# Varying a nanobody against ferrous iron transport protein A

The surface this nanobody covered lies where helices meet beta strands on ferrous iron transport protein A from Eubacteriales. It combines hydrophobic side chains, polar and charged residues, and a stretch of accessible backbone.

Target sequence: MMPLTVAGVGVASTIKKIGGKEETRKFLENLGFVVGGTVTVVSEIGGNMIVNVKDSRVAIGKDMANKIMV

Starting nanobody: AVQLQASGGGFVQPGGSLRLSCAASGFTSSLYAMGWFRQAPGKEREFVSYINSGLGFTYYADSVKGRFTISRDNSKNTVYLQMNSLRAEDTATYYCAKMDAIQLPTDPSSYPYWGQGTQVTVSS

In silico complex, binder last:
Amino acid sequence: MMPLTVAGVGVASTIKKIGGKEETRKFLENLGFVVGGTVTVVSEIGGNMIVNVKDSRVAIGKDMANKIMV
Amino acid sequence: AVQLQASGGGFVQPGGSLRLSCAASGFTSSLYAMGWFRQAPGKEREFVSYINSGLGFTYYADSVKGRFTISRDNSKNTVYLQMNSLRAEDTATYYCAKMDAIQLPTDPSSYPYWGQGTQVTVSS
């Protein structure tokens, strides 16, 4: 189990756990980052990651991405 | 440079409505996430509402749920806050803000870009 921030670019991963405080966990889950869901890292730029989730490409901060365990 | 222009504030009686607008310019990346905050004199800036249109998600502070609606017009690069059933405690300067990336929406430090604000006054 590893945080999304260390997953390889282009590698589709299944979310195993969402960490962090309850507010953070609920927020990520409501956005579509759910256990059993798929996420793919598309690229990394600075302190952010571009990921594909729910067939959408979105930027996520690395602190938030560290909460997503794959 | 990214600039945010908040407008639509004014004076209104309790129970009235206002629609705020936040026009964005100078963006070179997608507009995934925008928020509204407000600050009354002598108080800290507080979270009001958040929209992530890329993921189809909206979120509201408990104090405004059911009265305020956040929306986005993609063609105009503009976010709106429809404020209904206004109360005296809604009196504040309202600020729009933009994230570069998904971060906790209730934390002002999540937003690197801020508009100048528009005054909303609800007077009895």

Residues are numbered sequentially along each chain, without an antibody numbering scheme. All structures and changes in binding were predicted by computation, and none was confirmed by measurement.

The starting binder engaged the target through its CDR2 and CDR3 loops. Each step mutated the running best, the top design up to that point.

## Step 1: N52H

Binder N52, in CDR2, rested against target L31. In silico, the N52H variant's affinity improved over the running best, and the mutation was kept. Histidine held that contact and added target V58, suggesting that its larger ring bridged helix and strand.

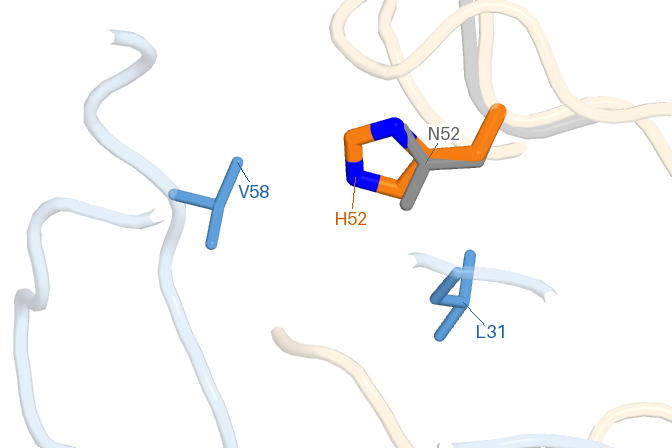
N52H beside target L31 and V58, with the old side chain gray, the new one orange and target residues blue. The close-ups each come from a single predicted structure, whose polar contacts are dashed; the discussion ignores those that don't recur across predictions.

## Step 2: L55V

Binder L55, also in CDR2, touched target L31 and V58. The L55V variant's predicted grip was far looser than before, so leucine stayed. No reliable bound arrangement emerged, leaving valine's shorter reach as only a possible explanation.

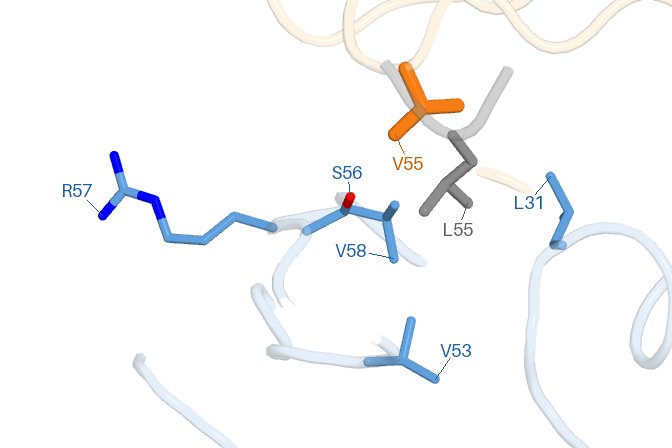
L55V with target L31, V53 and V58.

## Step 3: A101P+L104H

In CDR3, binder A101 sat against target N48, A59 and I60, while binder L104 met target E23. The binder with A101P+L104H was a far weaker predicted hit than the running best and was dropped. It could not be placed on the target with confidence, and neither mutation could be blamed individually.

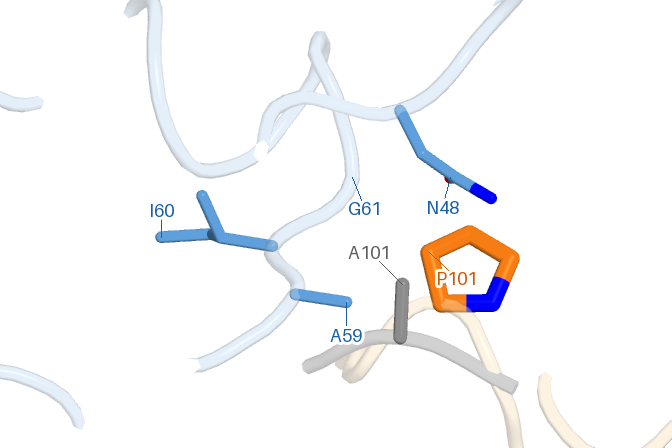
A101P laid onto the earlier design's pose, near target N48, A59, I60 and G61.

## Step 4: Q103W

Binder Q103, in CDR3, only grazed target F27, G61, D63 and M64. Carrying Q103W, the nanobody was expected to bind far more weakly than the running best, so glutamine stayed. The complex was too uncertain to show why, though the loop may have had trouble accommodating a bulky ring.

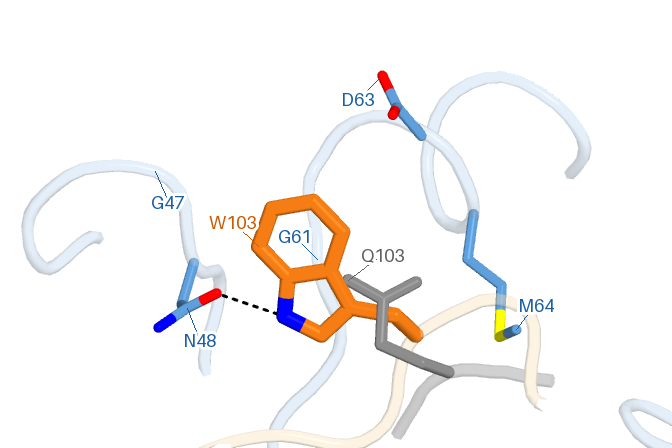
Q103W near target N48, G61, D63 and M64.

## Step 5: D100L

Binder D100, in CDR3, made marginal contact with target A59. The D100L variant's computed affinity was on par with the running best, and it was not adopted. Leucine brushed the same residue just as lightly, so neither charge nor hydrophobicity seemed to matter much here.

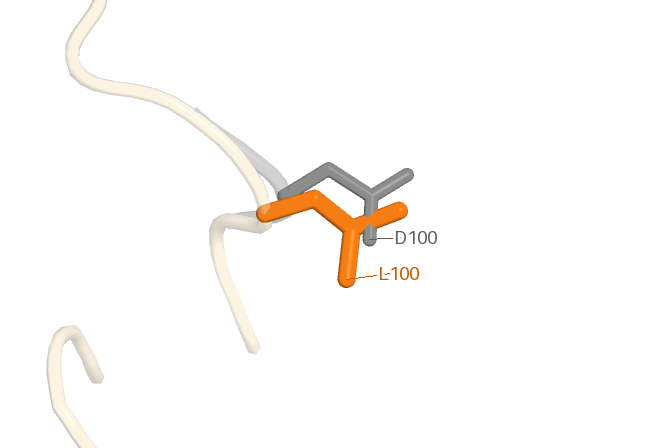
D100L, with no target residue close enough to draw.

## Step 6: G54A

Binder G54, in CDR2, scarcely reached target S56. The G54A variant's modelled grip was tighter than before, making it the running best. The alanine's backbone formed a hydrogen bond to target S56. Alanine is less flexible than glycine and may have steadied the loop in a shape suited to that bond.

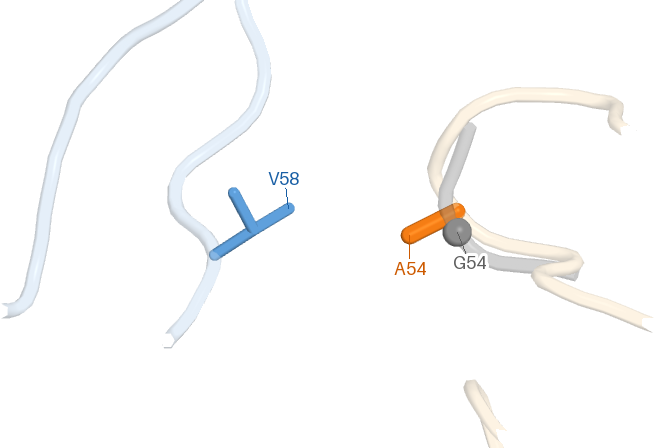
G54A near target V58.

## Step 7: I102L

Binder I102, in CDR3, nestled among target F27, L31, F33, V58 and I60, with backbone-to-backbone hydrogen bonds to A59 and G61. With I102L, the binder was a far weaker predicted hit than the running best and was set aside.

Leucine preserved the hydrogen bonds but lost target F27 and V58. The two side chains are the same size, so the position of the branch probably determined the fit.

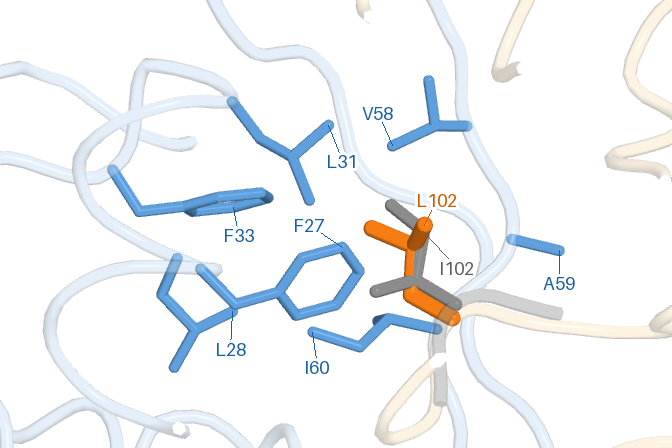
I102L among target F27, L31, F33, V58 and I60.

## Step 8: F57A+M99Q

Binder F57, in CDR2, lay against target F27, N30 and L31, while M99, in the binder's CDR3, had no consistent target contact. Carrying F57A+M99Q, the nanobody was predicted to bind more strongly than the running best, and both mutations were carried forward.

Alanine retained only target L31, and glutamine found no steady partner, but the backbone of binder T58 gained a hydrogen bond to target N30. Removing the ring may have let CDR2 settle against the helix, although neither mutation was tested alone.

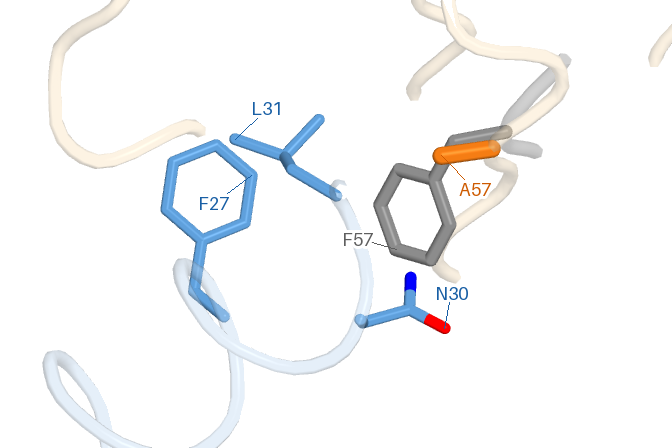
F57A beside target F27, N30 and L31.

## Step 9: A54N+L55V

Binder A54 had its backbone bond to target S56. Binder L55 by now touched target L31, V53, K54 and V58, with a backbone hydrogen bond to K54. In silico, the A54N+L55V variant's affinity declined sharply relative to the running best, and the pair was rejected.

Asparagine bonded to the backbone of target R57, and the binder's own L31 reached target I50 and R57. However, valine only skimmed the surface, and binder L104 lost target E23. Given step 2, valine was the likelier cause.

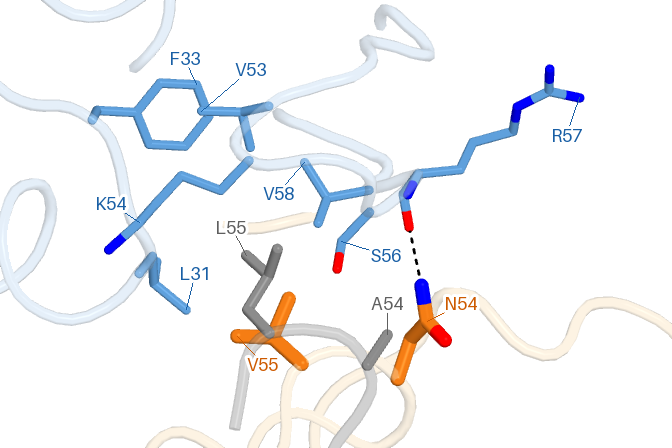
A54N+L55V near target L31, V53, K54, S56, R57 and V58.

## Step 10: A101W

Binder A101 tucked its methyl group against target N48, A59 and I60. The A101W variant's predicted grip was much looser than before, so alanine stayed.

Tryptophan added target I45, M49 and I50, and binder L31 also gained contacts. Yet binder H52 lost target L31 and V58, and binder A54 lost its bond to target S56. The large ring apparently made room for itself at CDR2's expense.

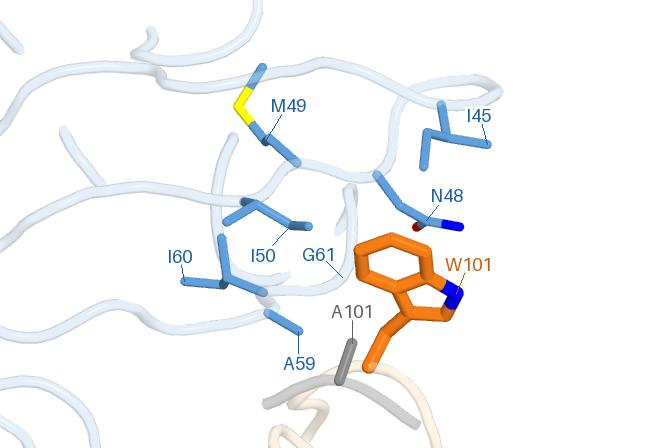
A101W among target I45, N48, M49, I50, A59 and I60.

## Step 11: I102V

Binder I102 spanned the hydrophobic cluster of target F27, L31, F33, V58 and I60. The binder with I102V was a much weaker computed hit than the running best and was discarded. Its backbone bonds survived, but valine missed target F33 and V58, and binder L55 lost target V53. Being one carbon smaller, valine probably underfilled the site.

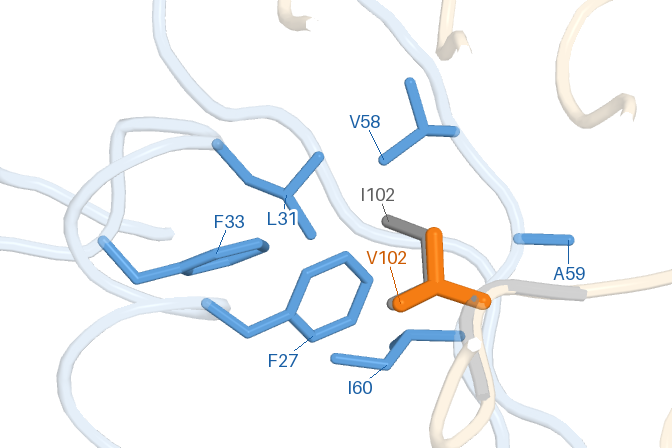
I102V among target F27, L31, F33, V58 and I60.

## Step 12: L104R

Binder L104 leaned on target E23, in a helix. Carrying L104R, the nanobody was expected to be a far weaker binder than the running best, so leucine remained.

Arginine formed a salt bridge with target D63, and binder Y59 met target F27. Meanwhile, binder T106 lost its hydrogen bond to target E23, and binder L55 lost target V53. Charged groups must shed water to pair, so the bridge may have repaid little of what was lost.

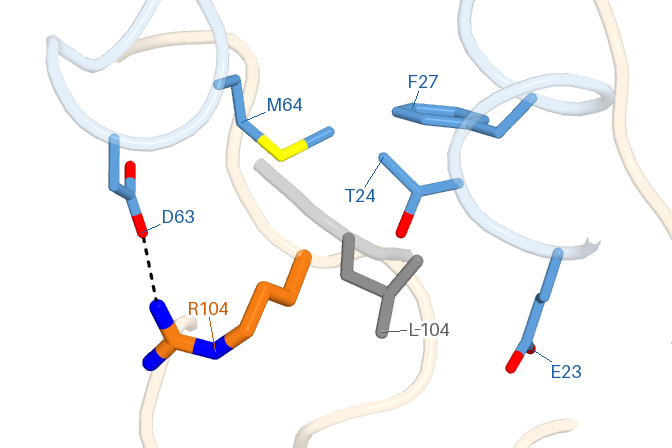
L104R near target E23, F27 and D63.

## Step 13: Q103M

Binder Q103 lightly touched target F27, G61, D63 and M64. The Q103M variant's computed affinity declined relative to the running best, and it was not kept. Methionine brushed only target F27 and M64. Glutamine's polar tip may suit this spot better, though such faint contacts explained little.

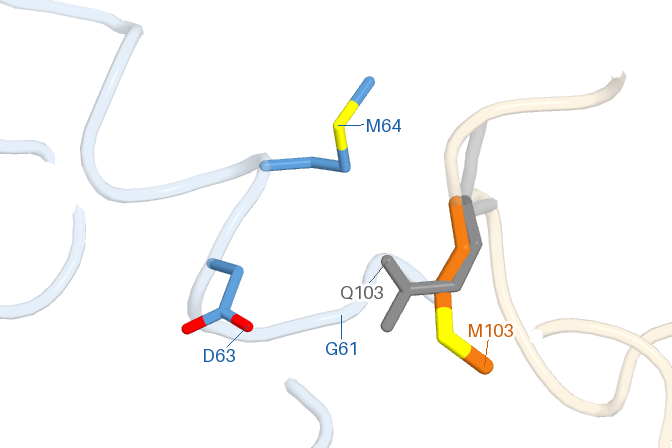
Q103M near target G61, D63 and M64.

## Step 14: L55W

Binder L55 fitted against target L31, V53, K54 and V58. The L55W variant's modelled grip was far looser than before, and the running best stood. Tryptophan kept those neighbours and added target S56, but the backbone bonds from binder positions 54 and 55 disappeared. Its bulk likely pushed the loop out of alignment.

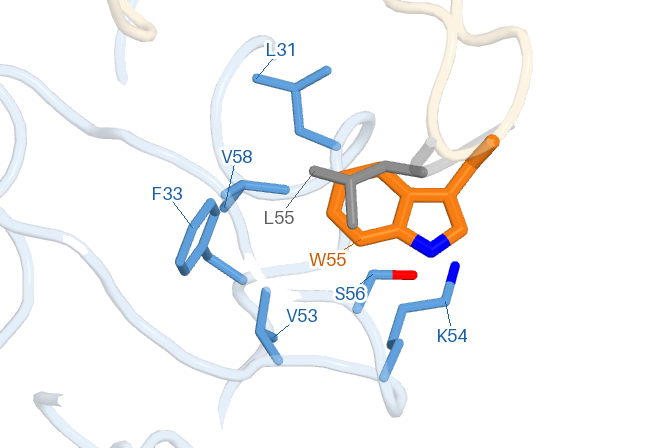
L55W among target L31, V53, K54, S56 and V58.

## Step 15: L55V

This step repeated L55V on the updated binder, where leucine met target L31, V53, K54 and V58. The result was a far weaker predicted hit than the running best and was dropped. Valine held only target L31 and lost the backbone bond to K54, while binder A57 picked up target N30. Valine seemed too short to span the patch.

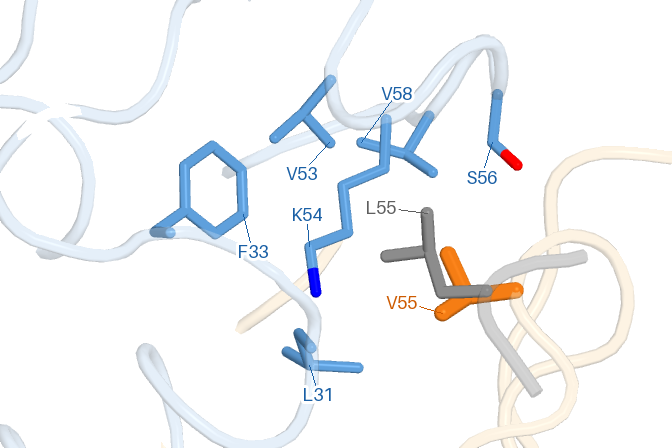
L55V with target L31, V53, K54 and V58.

## Step 16: Y32S+L55V

Binder Y32, in CDR1, touched target V58 and hydrogen-bonded to the backbone of R57, while binder L55 covered the adjoining patch. Carrying Y32S+L55V, the nanobody was predicted to bind far more weakly than the running best, and neither mutation was kept.

Serine made no lasting contact, and valine again held only target L31. Because L55V alone was already so costly, the serine's share remained unclear.

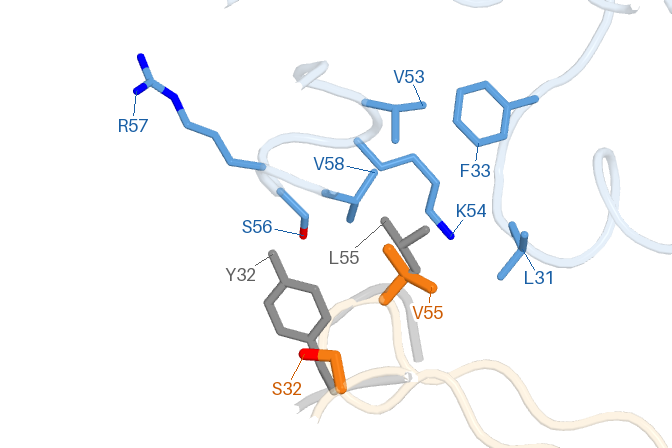
Y32S+L55V near target L31, V53, K54, R57 and V58.

## Step 17: Q103I

Binder Q103 sat at the fringe of target F27, G61, D63 and M64. In silico, the Q103I variant's affinity fell far below that of the running best, so glutamine stayed. No dependable complex was available to explain the drop. Like tryptophan and methionine, isoleucine lacks glutamine's amide, which may have supported the loop's shape.

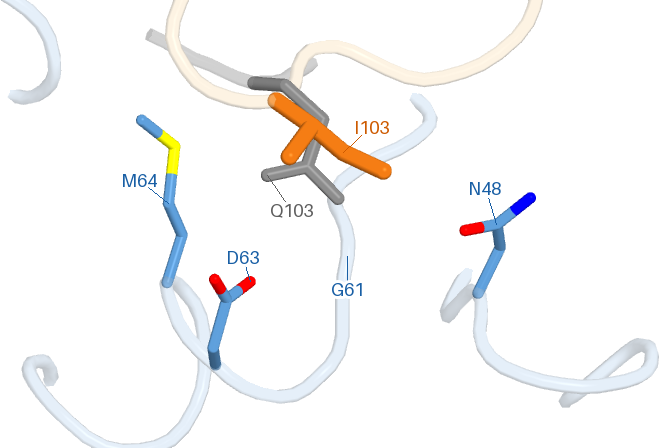
Q103I near target N48, G61, D63 and M64.

## The overall best: N52H+G54A+F57A+M99Q

The design from step 8 ranked highest, with a confidently modelled interface and far better predicted binding than the start.

Final sequence: AVQLQASGGGFVQPGGSLRLSCAASGFTSSLYAMGWFRQAPGKEREFVSYIHSALGATYYADSVKGRFTISRDNSKNTVYLQMNSLRAEDTATYYCAKQDAIQLPTDPSSYPYWGQGTQVTVSS

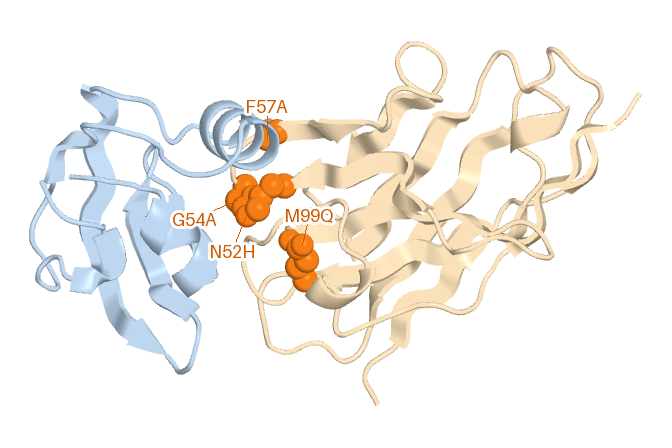
The final complex, with the target pale blue, the binder pale orange and side chains that differ from the start as orange spheres.

## What this target wants

The predictions favored precisely shaped hydrophobic side chains at two binder positions. Isoleucine at 102 covered target F27, L31, F33, V58 and I60 while its backbone paired with A59 and G61. Leucine at 55 reached target L31, V53, K54 and V58.

Around these anchors, the preferred binder had histidine at 52, small alanines at 54 and 101, and polar glutamine at 103. Alanine at 57 and glutamine at 99 were supported only as a pair. Binder Y32 held the target strand, binder Y50 and P105 lay against target F27, and binder L104 and T106 engaged target E23.

The predictions argued against valine or tryptophan at binder position 55, leucine or valine at 102, tryptophan at 101, hydrophobic replacements at 103 and arginine at 104. They favored a snug fit that preserved the interface's hydrogen bonds over extra contacts gained at their expense.